A histidine on a loop of the target, a DUF4926 domain-containing protein from Pseudomonadota, sits where the heavy and light chains of an antibody Fv meet. Around it lie hydrophobic patches and a largely acidic surface.

Target sequence: MALKFVVCVQKEGLGDFDGDDLTIGRLYEIVEEDAGHGMARVIDDSGEDFLYPTTCFEAVSVSEPTAHRLHEMLALAA

Starting antibody: VH: QVQLVQSGAEVKKPGASVKVSCKAFGYSFKKYLTHWVRQAPGQGLEWVGWINPAYGITNYAQKFQGRVTMTRDTSISTAYMELSRLRSDDTAVYYCAREYDPKEKSSIWGQGTMVTVSS VL: DIQMTQSPSSVSASVGDRVTIACRASESVESFLNWYQQRPGKAPQLLIYAASNLQSGVPSRFSGSGSGTDFTLTINSLQPEDFATYYCQQDGYEELTFGGGTKLEIK

The two are predicted to dock like this:
Amino acid sequence: MALKFVVCVQKEGLGDFDGDDLTIGRLYEIVEEDAGHGMARVIDDSGEDFLYPTTCFEAVSVSEPTAHRLHEMLALAA
Amino acid sequence: QVQLVQSGAEVKKPGASVKVSCKAFGYSFKKYLTHWVRQAPGQGLEWVGWINPAYGITNYAQKFQGRVTMTRDTSISTAYMELSRLRSDDTAVYYCAREYDPKEKSSIWGQGTMVTVSS
Amino acid sequence: DIQMTQSPSSVSASVGDRVTIACRASESVESFLNWYQQRPGKAPQLLIYAASNLQSGVPSRFSGSGSGTDFTLTINSLQPEDFATYYCQQDGYEELTFGGGTKLEIK
């Protein structure tokens, strides 16, 4: 299973979201890139996965060794 | 014992508004979209819209844009649908449903709320 | 938005029959096609997701097939409890749409 990551680039259009669990400029792991409805399922700052509009993110390409290292680092940071 | 429990039947006059509630039990309410689907008597299913309970983001069918408002209160795991400027062809059973997730292996629908609009 | 056309609108069949219900999308929905069963007076229940996958607890006499614009629900060896209305529903676009339904009546 390939690990995939995104960077939060904006939080516009998130309704009454106050920004507690997404930080612009921060890297996040994607659980499901196309969760339907223009959404992706992303592990946010809470350490839990939620649905977010794909427009909040930009994809990041990393090598496989880097992807595994990022996965471990983000799990520890959560 | 995952379930959605909806508020009771409503009788309204044309021009009024109705607000239907949908309380979630047994699952993480914020993790899944909640859909609203209606069915007029003897008719088929019609999608009204969805809400993402985590953020309050909504998507409405074009037919209902401007008349429907979907909200939620995450502290009591409850979704709401308000339909305004009611007319007789809004008479229907209104269902809430949790979006299907293959990993959960379940489809969860509320019991339905009958809304009758008559003069 | 995507129009979903079901045929037939109703069908009468006997216990033990094989019944086939068609659903056509006005544009490709790939495999993002679900089938629901609704018994009289009840909320709809998911039968098939992603065109061909049976929901847990659904009897194996139900099957789904198709991709793109043309989809089929098949009931092999119809049982009395299968008397219901069946809906296809696409979820491949922002606005979800249901087919008009197929009412299955037991002769």
């Amino acid at each position: 299973m390939a690990l995939k990551f995104v960077v939060c680039v904006q939080k516009e259009g998130l309704g009454d979201f106050d920004g507690d669990d997404l930080t612009i400029g921060r890297l996040y792991e994607i659980v499901e890139e196309d969760a339907g409805h223009g959404m992706a399922r992303v592990i946010d700052d809470s350490g839990e996965d939620f649905l977010y509009p794909t427009t909040c993110f930009e994809a990041v390409s990393v090598s496989e060794p880097t992807a595994h290292r990022l996965h471990e680092m983000l799990a520890l940071a959560a | 014992q995952v379930q959605l429990v909806q508020s009771g039947a409503e009788v309204k006059k044309p021009g009024a508004s109705v607000k239907v509630s949908c309380k979630a039990f047994g699952y993480s309410f914020k993790k899944y979209l909640t859909h609203w689907v209606r069915q007029a008597p003897g008719q088929g299913l019609e999608w009204v819209g969805w809400i993402n309970p985590a953020y309050g983001i909504t998507n409405y069918a074009q037919k209902f844009q401007g008349r429907v408002t979907m909200t939620r209160d995450t502290s009591i795991s409850t979704a709401y649908m308000e339909l305004s400027r009611l007319r007789s062809d809004d008479t229907a059973v209104y269902y809430c449903a949790r979006e299907y997730d293959p990993k959960e292996k379940s489809s969860i629908w509320g019991q339905g709320t009958m809304v009758t609009v008559s003069s | 938005d995507i129009q979903m056309t079901q045929s037939p609108s109703s069908v009468s069949a006997s216990v033990g029959d094989r019944v086939t219900i068609a659903c056509r999308a006005s544009e490709s929905v790939e495999s993002f096609l679900n089938w629901y069963q609704q018994r009289p007076g009840k909320a709809p229940q998911l039968l098939i997701y992603a065109a061909s996958n049976l929901q847990s607890g659904v009897p194996s006499r139900f099957s789904g097939s198709g991709s793109g614009t043309d989809f089929t629900l098949t009931i092999n060896s119809l049982q009395p409890e299968d008397f219901a209305t069946y809906y296809c529903q696409q979820d491949g676009y922002e606005e979800l749409t249901f087919g008009g339904g197929t009412k299955l009546e037991i002769k």

All structures and outcomes here are computed predictions, not measured results. Residues are numbered sequentially along each chain; antibody residues are marked heavy or light, and unmarked ones belong to the target.

At the start, that histidine, His37, is surrounded by heavy Leu33, heavy Trp50, heavy Glu99 and light Leu96. Heavy Lys31 pairs with Glu48 and Asp49, while CDR-H2 lies against Leu14, Phe17, Tyr52 and Pro53. Each mutant is compared with the parent sequence, the best design so far, and its mutations are kept only if it does better.

## Mutant 1

Problem: What follows from heavy E99Y, which trades an acid for an aromatic ring in CDR-H3?

Solution: The modelled interface holds level. Heavy Glu99 hydrogen-bonds to His37 and rests against it, whereas tyrosine only grazes it. New contacts elsewhere, including heavy His35 with His37 and heavy Tyr32 with Arg41, may offset the loss.

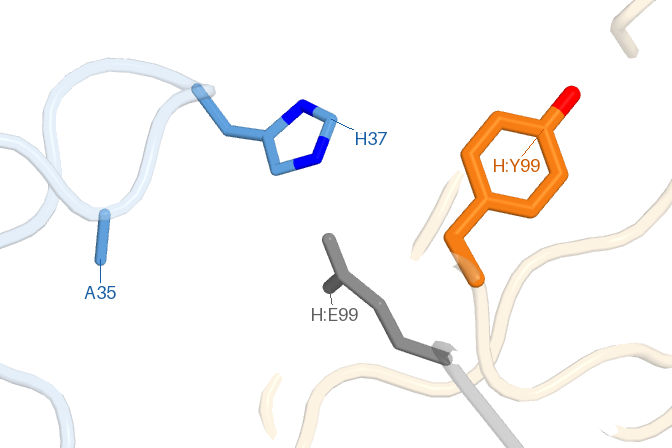
Heavy E99Y beside Ala35 and His37, with the old side chain gray, the new one orange and target residues blue. These views use one predicted model apiece and draw its polar contacts as dashes; the text counts only contacts that most of the models share.

## Mutant 2

Problem: Heavy I57W and heavy K103W put tryptophans into CDR-H2 and CDR-H3. How does the pair fare?

Solution: It is predicted to diminish binding. In the parent sequence, heavy Ile57 fits against Leu14 and Pro53, and heavy Lys103 just reaches Val31. The mutant cannot be placed reliably on the target. Crowding near Leu14 is plausible, but either mutation could be responsible.

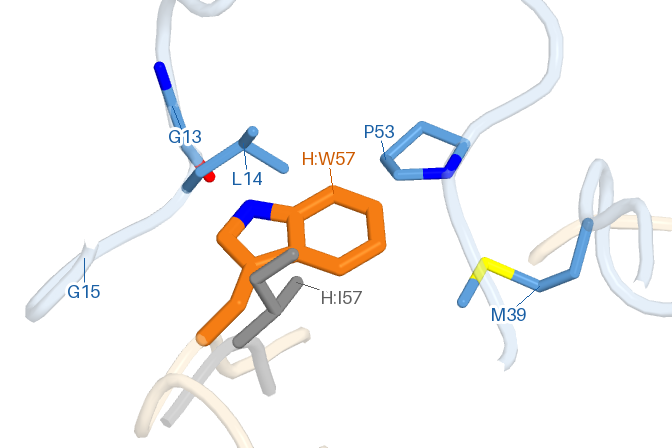
Heavy I57W near target Leu14, Met39 and Pro53.

## Mutant 3

Problem: What is the effect of removing a positive charge from CDR-H1 with heavy K31I?

Solution: The modelled interface deteriorates. The lysine forms salt bridges with Glu48 and Asp49, lies along Phe50 and hydrogen-bonds to Arg41 through its backbone. No dependable binding arrangement emerges with isoleucine, probably because a hydrocarbon side chain cannot pair with those acids.

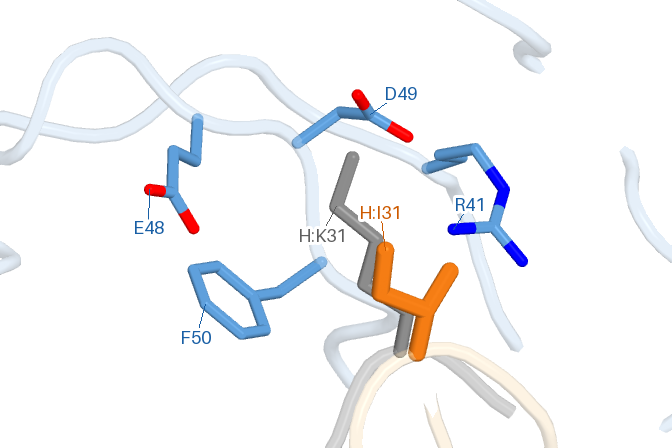
Heavy K31I with target Arg41, Glu48, Asp49 and Phe50.

## Mutant 4

Problem: Heavy L33T makes a CDR-H1 side chain smaller and polar. What happens?

Solution: Predicted binding is about the same. Leucine contacts His37 and Leu51; threonine gives up Leu51 but adds a hydrogen bond to His37. Heavy Glu99 and light Leu96 stop packing against the histidine, and heavy Glu99 gains a salt bridge to Arg41. The exchanges seem to balance.

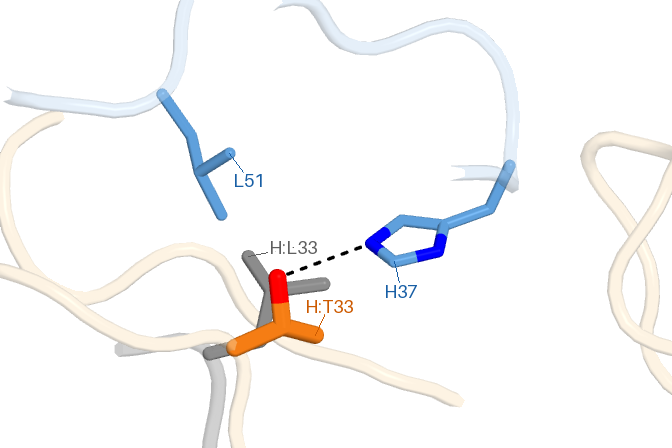
Heavy L33T next to target His37 and Leu51.

## Mutant 5

Problem: How does the same substitution play out in CDR-L3, as light L96T?

Solution: Here the modelled interface improves. Leucine presses against His37, while threonine has no lasting contact with the target. Heavy Glu99 also loses its packing there, but the backbones of light Tyr93 and light Glu94 now hydrogen-bond to His37. The smaller side chain may let the histidine settle against the loop's main chain. Light L96T joins the parent sequence.

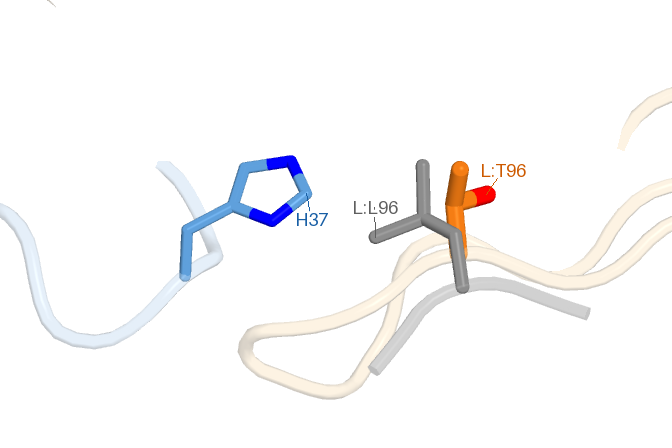
Light L96T beside target His37.

## Mutant 6

Problem: Does it matter if CDR-H1 loses an aromatic ring through heavy Y32L?

Solution: The modelled interface is essentially unchanged. Tyrosine and leucine both merely brush Arg41 and Leu51, so the ring appears to contribute little in this parent sequence.

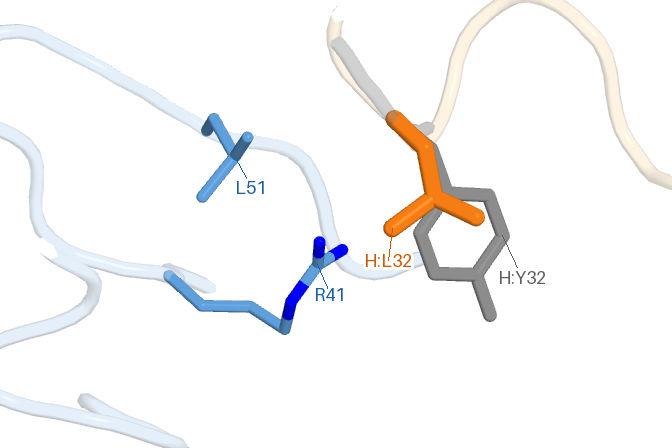
Heavy Y32L near target Arg41 and Leu51.

## Mutant 7

Problem: Heavy N52I in CDR-H2 and light E94V in CDR-L3 replace polar residues with branched hydrophobic ones. What results?

Solution: Together they are predicted to diminish binding. Heavy Asn52 normally hydrogen-bonds to the backbone of Leu51, and the backbone of light Glu94 to His37. The mutant's position on the target is uncertain. Isoleucine cannot reproduce the amide's hydrogen bond, and valine might disturb CDR-L3, but the effects cannot be separated.

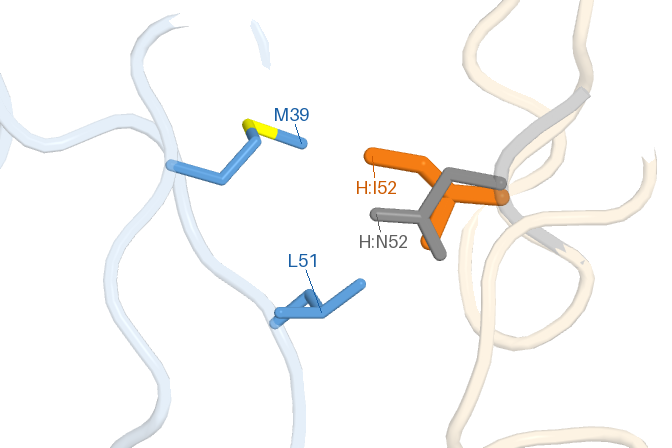
Heavy N52I with target Met39 and Leu51.

## Mutant 8

Problem: What comes of combining heavy H35L in CDR-H1 with heavy N52W in CDR-H2?

Solution: The modelled interface deteriorates. Tryptophan retains a hydrogen bond to the Leu51 backbone and spreads over Leu14, Met39, Leu51, Tyr52 and Pro53. However, heavy Trp50 loses Met39, and heavy Leu35 lacks the faint contact that heavy His35 has with His37. Either mutation may unsettle the pocket around His37 enough to outweigh the added packing.

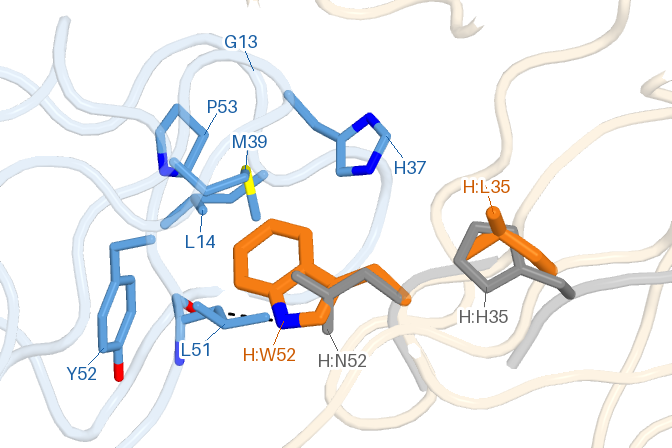
Heavy N52W and heavy H35L among target Leu14, His37, Met39, Leu51, Tyr52 and Pro53.

## Mutant 9

Problem: Heavy I57V shortens a CDR-H2 side chain by one carbon. What is the consequence?

Solution: Predicted binding hardly moves. Valine holds on to Leu14 but no longer reaches Pro53, and heavy Tyr55 shifts its hydrogen bond from Tyr52 to the Leu51 backbone. The Pro53 contact seems dispensable here.

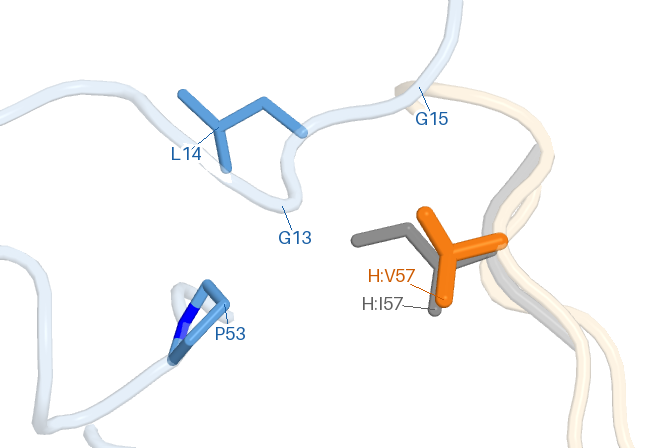
Heavy I57V near target Gly13, Leu14, Gly15 and Pro53.

## Mutant 10

Problem: How does the design respond to light Y93N, a small amide in place of a CDR-L3 ring?

Solution: The modelled interface neither improves nor deteriorates. Light Tyr93 bonds to His37 through its backbone, and asparagine does likewise, adding a link between the main chains. That probably explains why the side chain matters little.

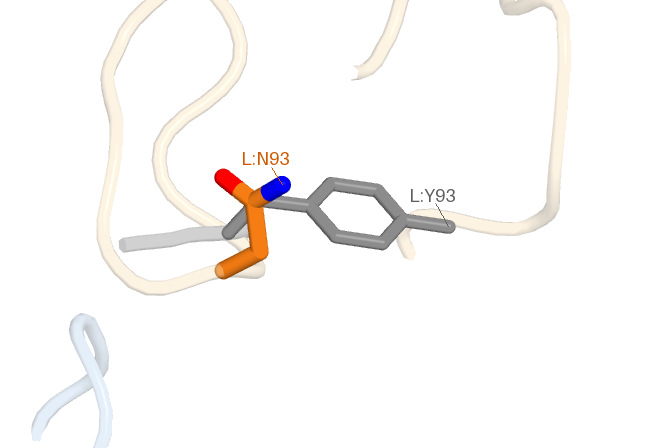
Light Y93N, with no target residue near enough to be drawn.

## Mutant 11

Problem: Heavy L33V keeps this CDR-H1 position hydrophobic but trims it. What follows?

Solution: Expected binding stays much as it is. Leucine's packing against His37 and Leu51 dwindles to a glancing contact with Leu51, and heavy Asp101 comes near the similarly charged Glu32. The contacts do not explain why this costs so little.

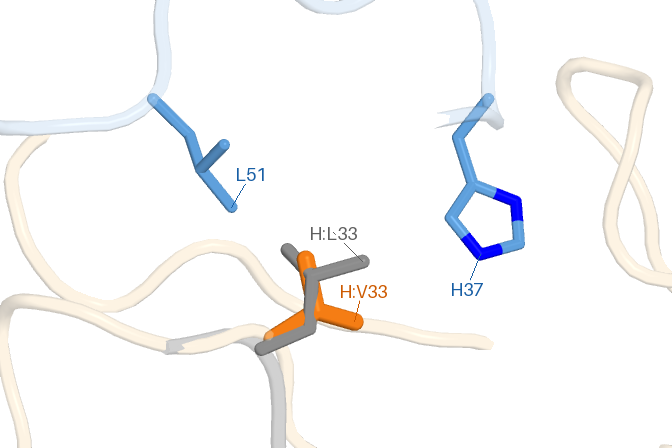
Heavy L33V beside target His37 and Leu51.

## Mutant 12

Problem: Heavy I57L moves a branch point in CDR-H2, and light E94R reverses a charge in CDR-L3. What is their joint effect?

Solution: The pair is predicted to boost binding. Heavy Leu57 keeps the Leu14 contact, though in this model it drops Pro53, and light Arg94 preserves the backbone hydrogen bond to His37. No new contact accounts for the gain. Arginine may suit the acidic target better than glutamate, but neither mutation is tested alone. Both enter the parent sequence.

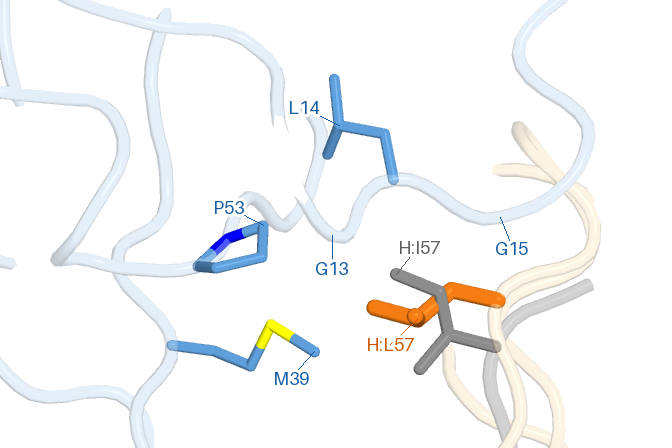
Heavy I57L with target Leu14, Met39 and Pro53.

## Mutant 13

Problem: What does heavy K103Y, an aromatic ring in place of a CDR-H3 lysine, do?

Solution: It leaves predicted binding level. Lysine only skims Asp49, while tyrosine lies against Val31 and Arg41, and heavy Asp101 gains a salt bridge to Arg41. Meanwhile, His37 gains a hydrogen bond with light Thr96 but loses those with heavy Glu99 and light Tyr93, which may cancel the benefit.

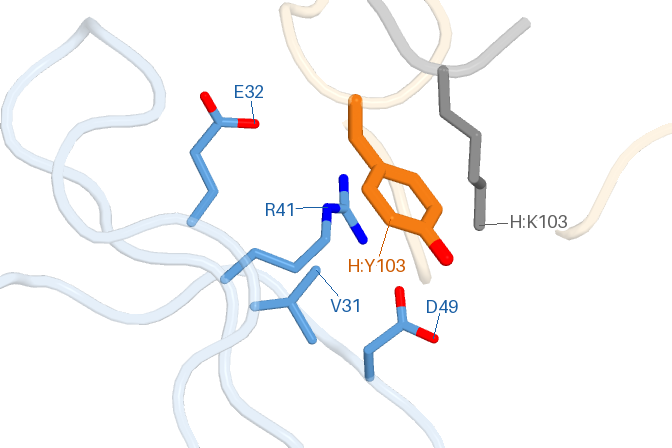
Heavy K103Y among target Val31, Glu32, Arg41 and Asp49.

## Mutant 14

Problem: Light F32Y adds a hydroxyl to a ring in CDR-L1. How does the mutant compare?

Solution: Its modelled interface is on a par with that of the parent sequence. Phenylalanine's packing against Asp34 and Gly36 gives way to a hydrogen bond with Asp34. Light Glu30 no longer sits unfavorably near that acid, but light Asp91 loses a main-chain bond to His37, apparently an even trade.

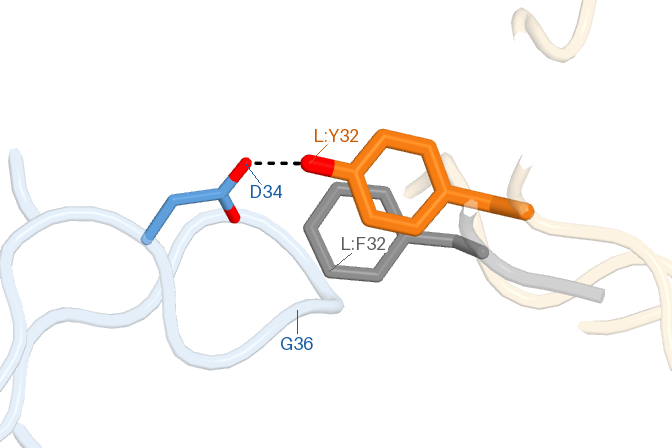
Light F32Y next to target Asp34 and Gly36.

## Mutant 15

Problem: Heavy W50V shrinks a CDR-H2 side chain while light T96Q lengthens one in CDR-L3. What is the outcome?

Solution: The modelled interface deteriorates sharply. In the parent sequence, heavy Trp50 lies against His37 and Met39, and light Thr96 scarcely meets His37. The mutant yields no trustworthy bound structure. Valine probably removes a wall of the histidine's pocket, and glutamine may intrude on it, though their shares are unknown.

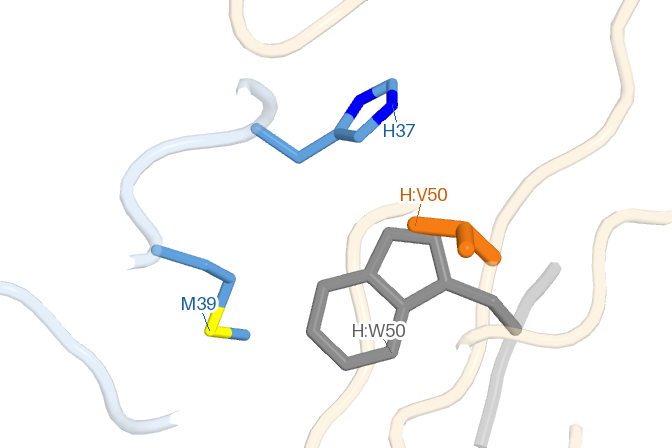
Heavy W50V with target His37 and Met39.

## Mutant 16

Problem: What happens when light G92K replaces a flexible CDR-L3 glycine with a long, positive residue?

Solution: This mutation is predicted to boost binding greatly. Glycine makes only marginal contact with His37, whereas lysine's backbone hydrogen-bonds to the histidine's backbone. Lysine may hold the loop in a shape suited to that bond. Its charge could also complement the nearby Asp34, although no salt bridge appears. Light G92K is carried into the parent sequence.

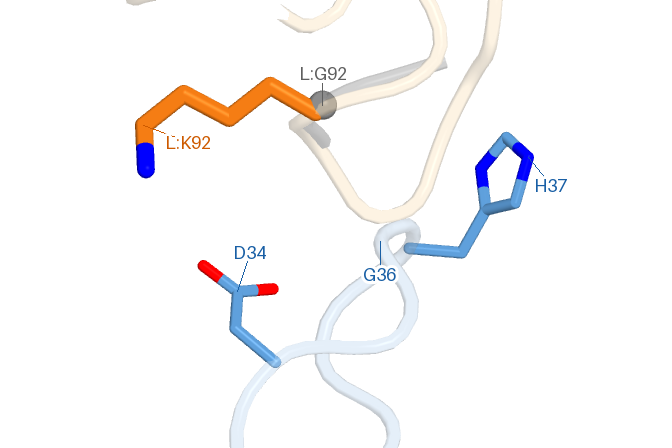
Light G92K near target Asp34, Gly36 and His37.

## Mutant 17

Problem: Light F32W enlarges the CDR-L1 ring. How does it fare?

Solution: It is predicted to diminish binding severely. Tryptophan keeps phenylalanine's contacts with Asp34 and Gly36, reaches Ala35 and hydrogen-bonds to Asp34, but heavy Glu99 stops packing against His37. The larger ring may nudge the histidine's loop out of place, though the contacts hardly account for so large a drop.

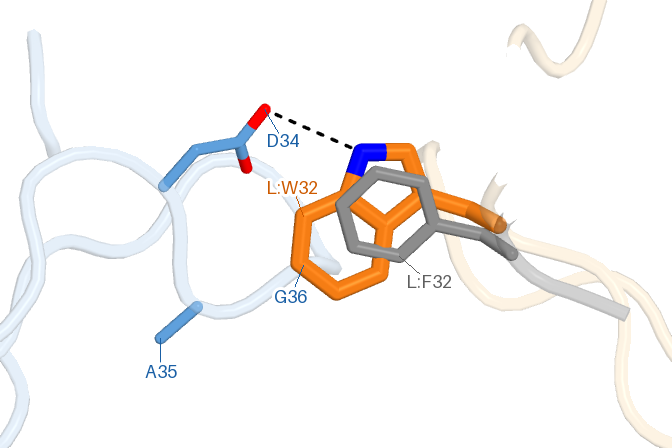
Light F32W beside target Asp34, Ala35 and Gly36.

## Mutant 18

Problem: What if light F32W comes with heavy L57I, which restores the starting residue in CDR-H2?

Solution: The modelled interface deteriorates. Light Trp32 again adds Ala35, now without the hydrogen bond to Asp34. Heavy Leu57 contacts Leu14 and Pro53 in this parent sequence; isoleucine adds Gly13, and heavy Arg72 in the framework gains a salt bridge to Asp18. The drop is smaller than with light F32W alone, which points to tryptophan as the liability.

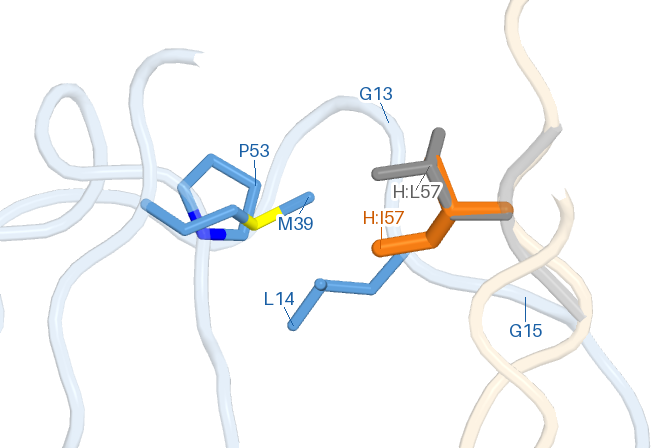
Heavy L57I with target Gly13, Leu14, Gly15 and Pro53.

## The resulting design

Mutant 16 is the best overall. It carries heavy I57L with light G92K, E94R and L96T, and its confidently modelled interface is far better than the starting one.

Final antibody: VH: QVQLVQSGAEVKKPGASVKVSCKAFGYSFKKYLTHWVRQAPGQGLEWVGWINPAYGLTNYAQKFQGRVTMTRDTSISTAYMELSRLRSDDTAVYYCAREYDPKEKSSIWGQGTMVTVSS VL: DIQMTQSPSSVSASVGDRVTIACRASESVESFLNWYQQRPGKAPQLLIYAASNLQSGVPSRFSGSGSGTDFTLTINSLQPEDFATYYCQQDKYRETTFGGGTKLEIK

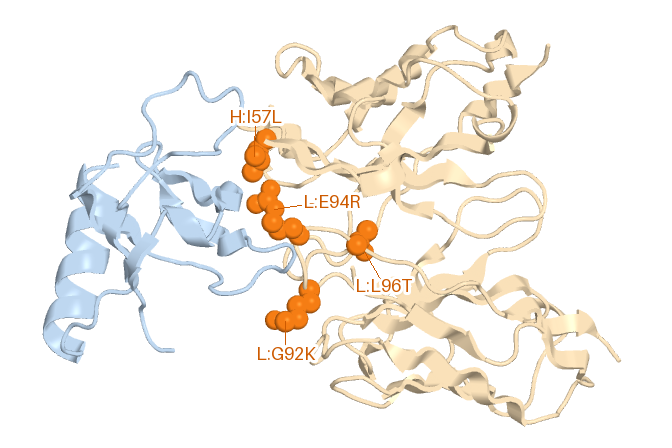
The whole final complex, with the target pale blue, the antibody pale orange and side chains that differ from the start as orange spheres.

## What the target wants

The predictions favor a binder that encloses His37 with heavy-chain side chains and light-chain backbone. Heavy Trp50 supplies a broad aromatic wall alongside heavy His35, while heavy positions 33 and 99 tolerate the substitutions tried. Light residues 91 to 94 supply main-chain hydrogen bonds, with lysine preferred over glycine at light 92 and threonine over leucine at light 96. Arginine at light 94 is favored together with leucine at heavy 57.

Beyond the histidine, the favored designs keep a positive heavy Lys31 against Glu48 and Asp49, a small polar heavy Asn52 at the Leu51 backbone, and a medium aliphatic residue at heavy 57 against Leu14. Heavy Tyr55 on Phe17 and Tyr52, and heavy Arg72 paired with Asp16, also form part of the interface, but neither is varied.

The predictions argue against isoleucine at heavy 31 and tryptophan at light 32, where phenylalanine or tyrosine serves. On the less direct evidence of paired mutations, they also discourage shrinking heavy Trp50, placing bulky hydrophobic residues at heavy 52, or putting tryptophan at heavy 57. Extra contact from a larger ring appears to be worth less than an undisturbed fit around His37.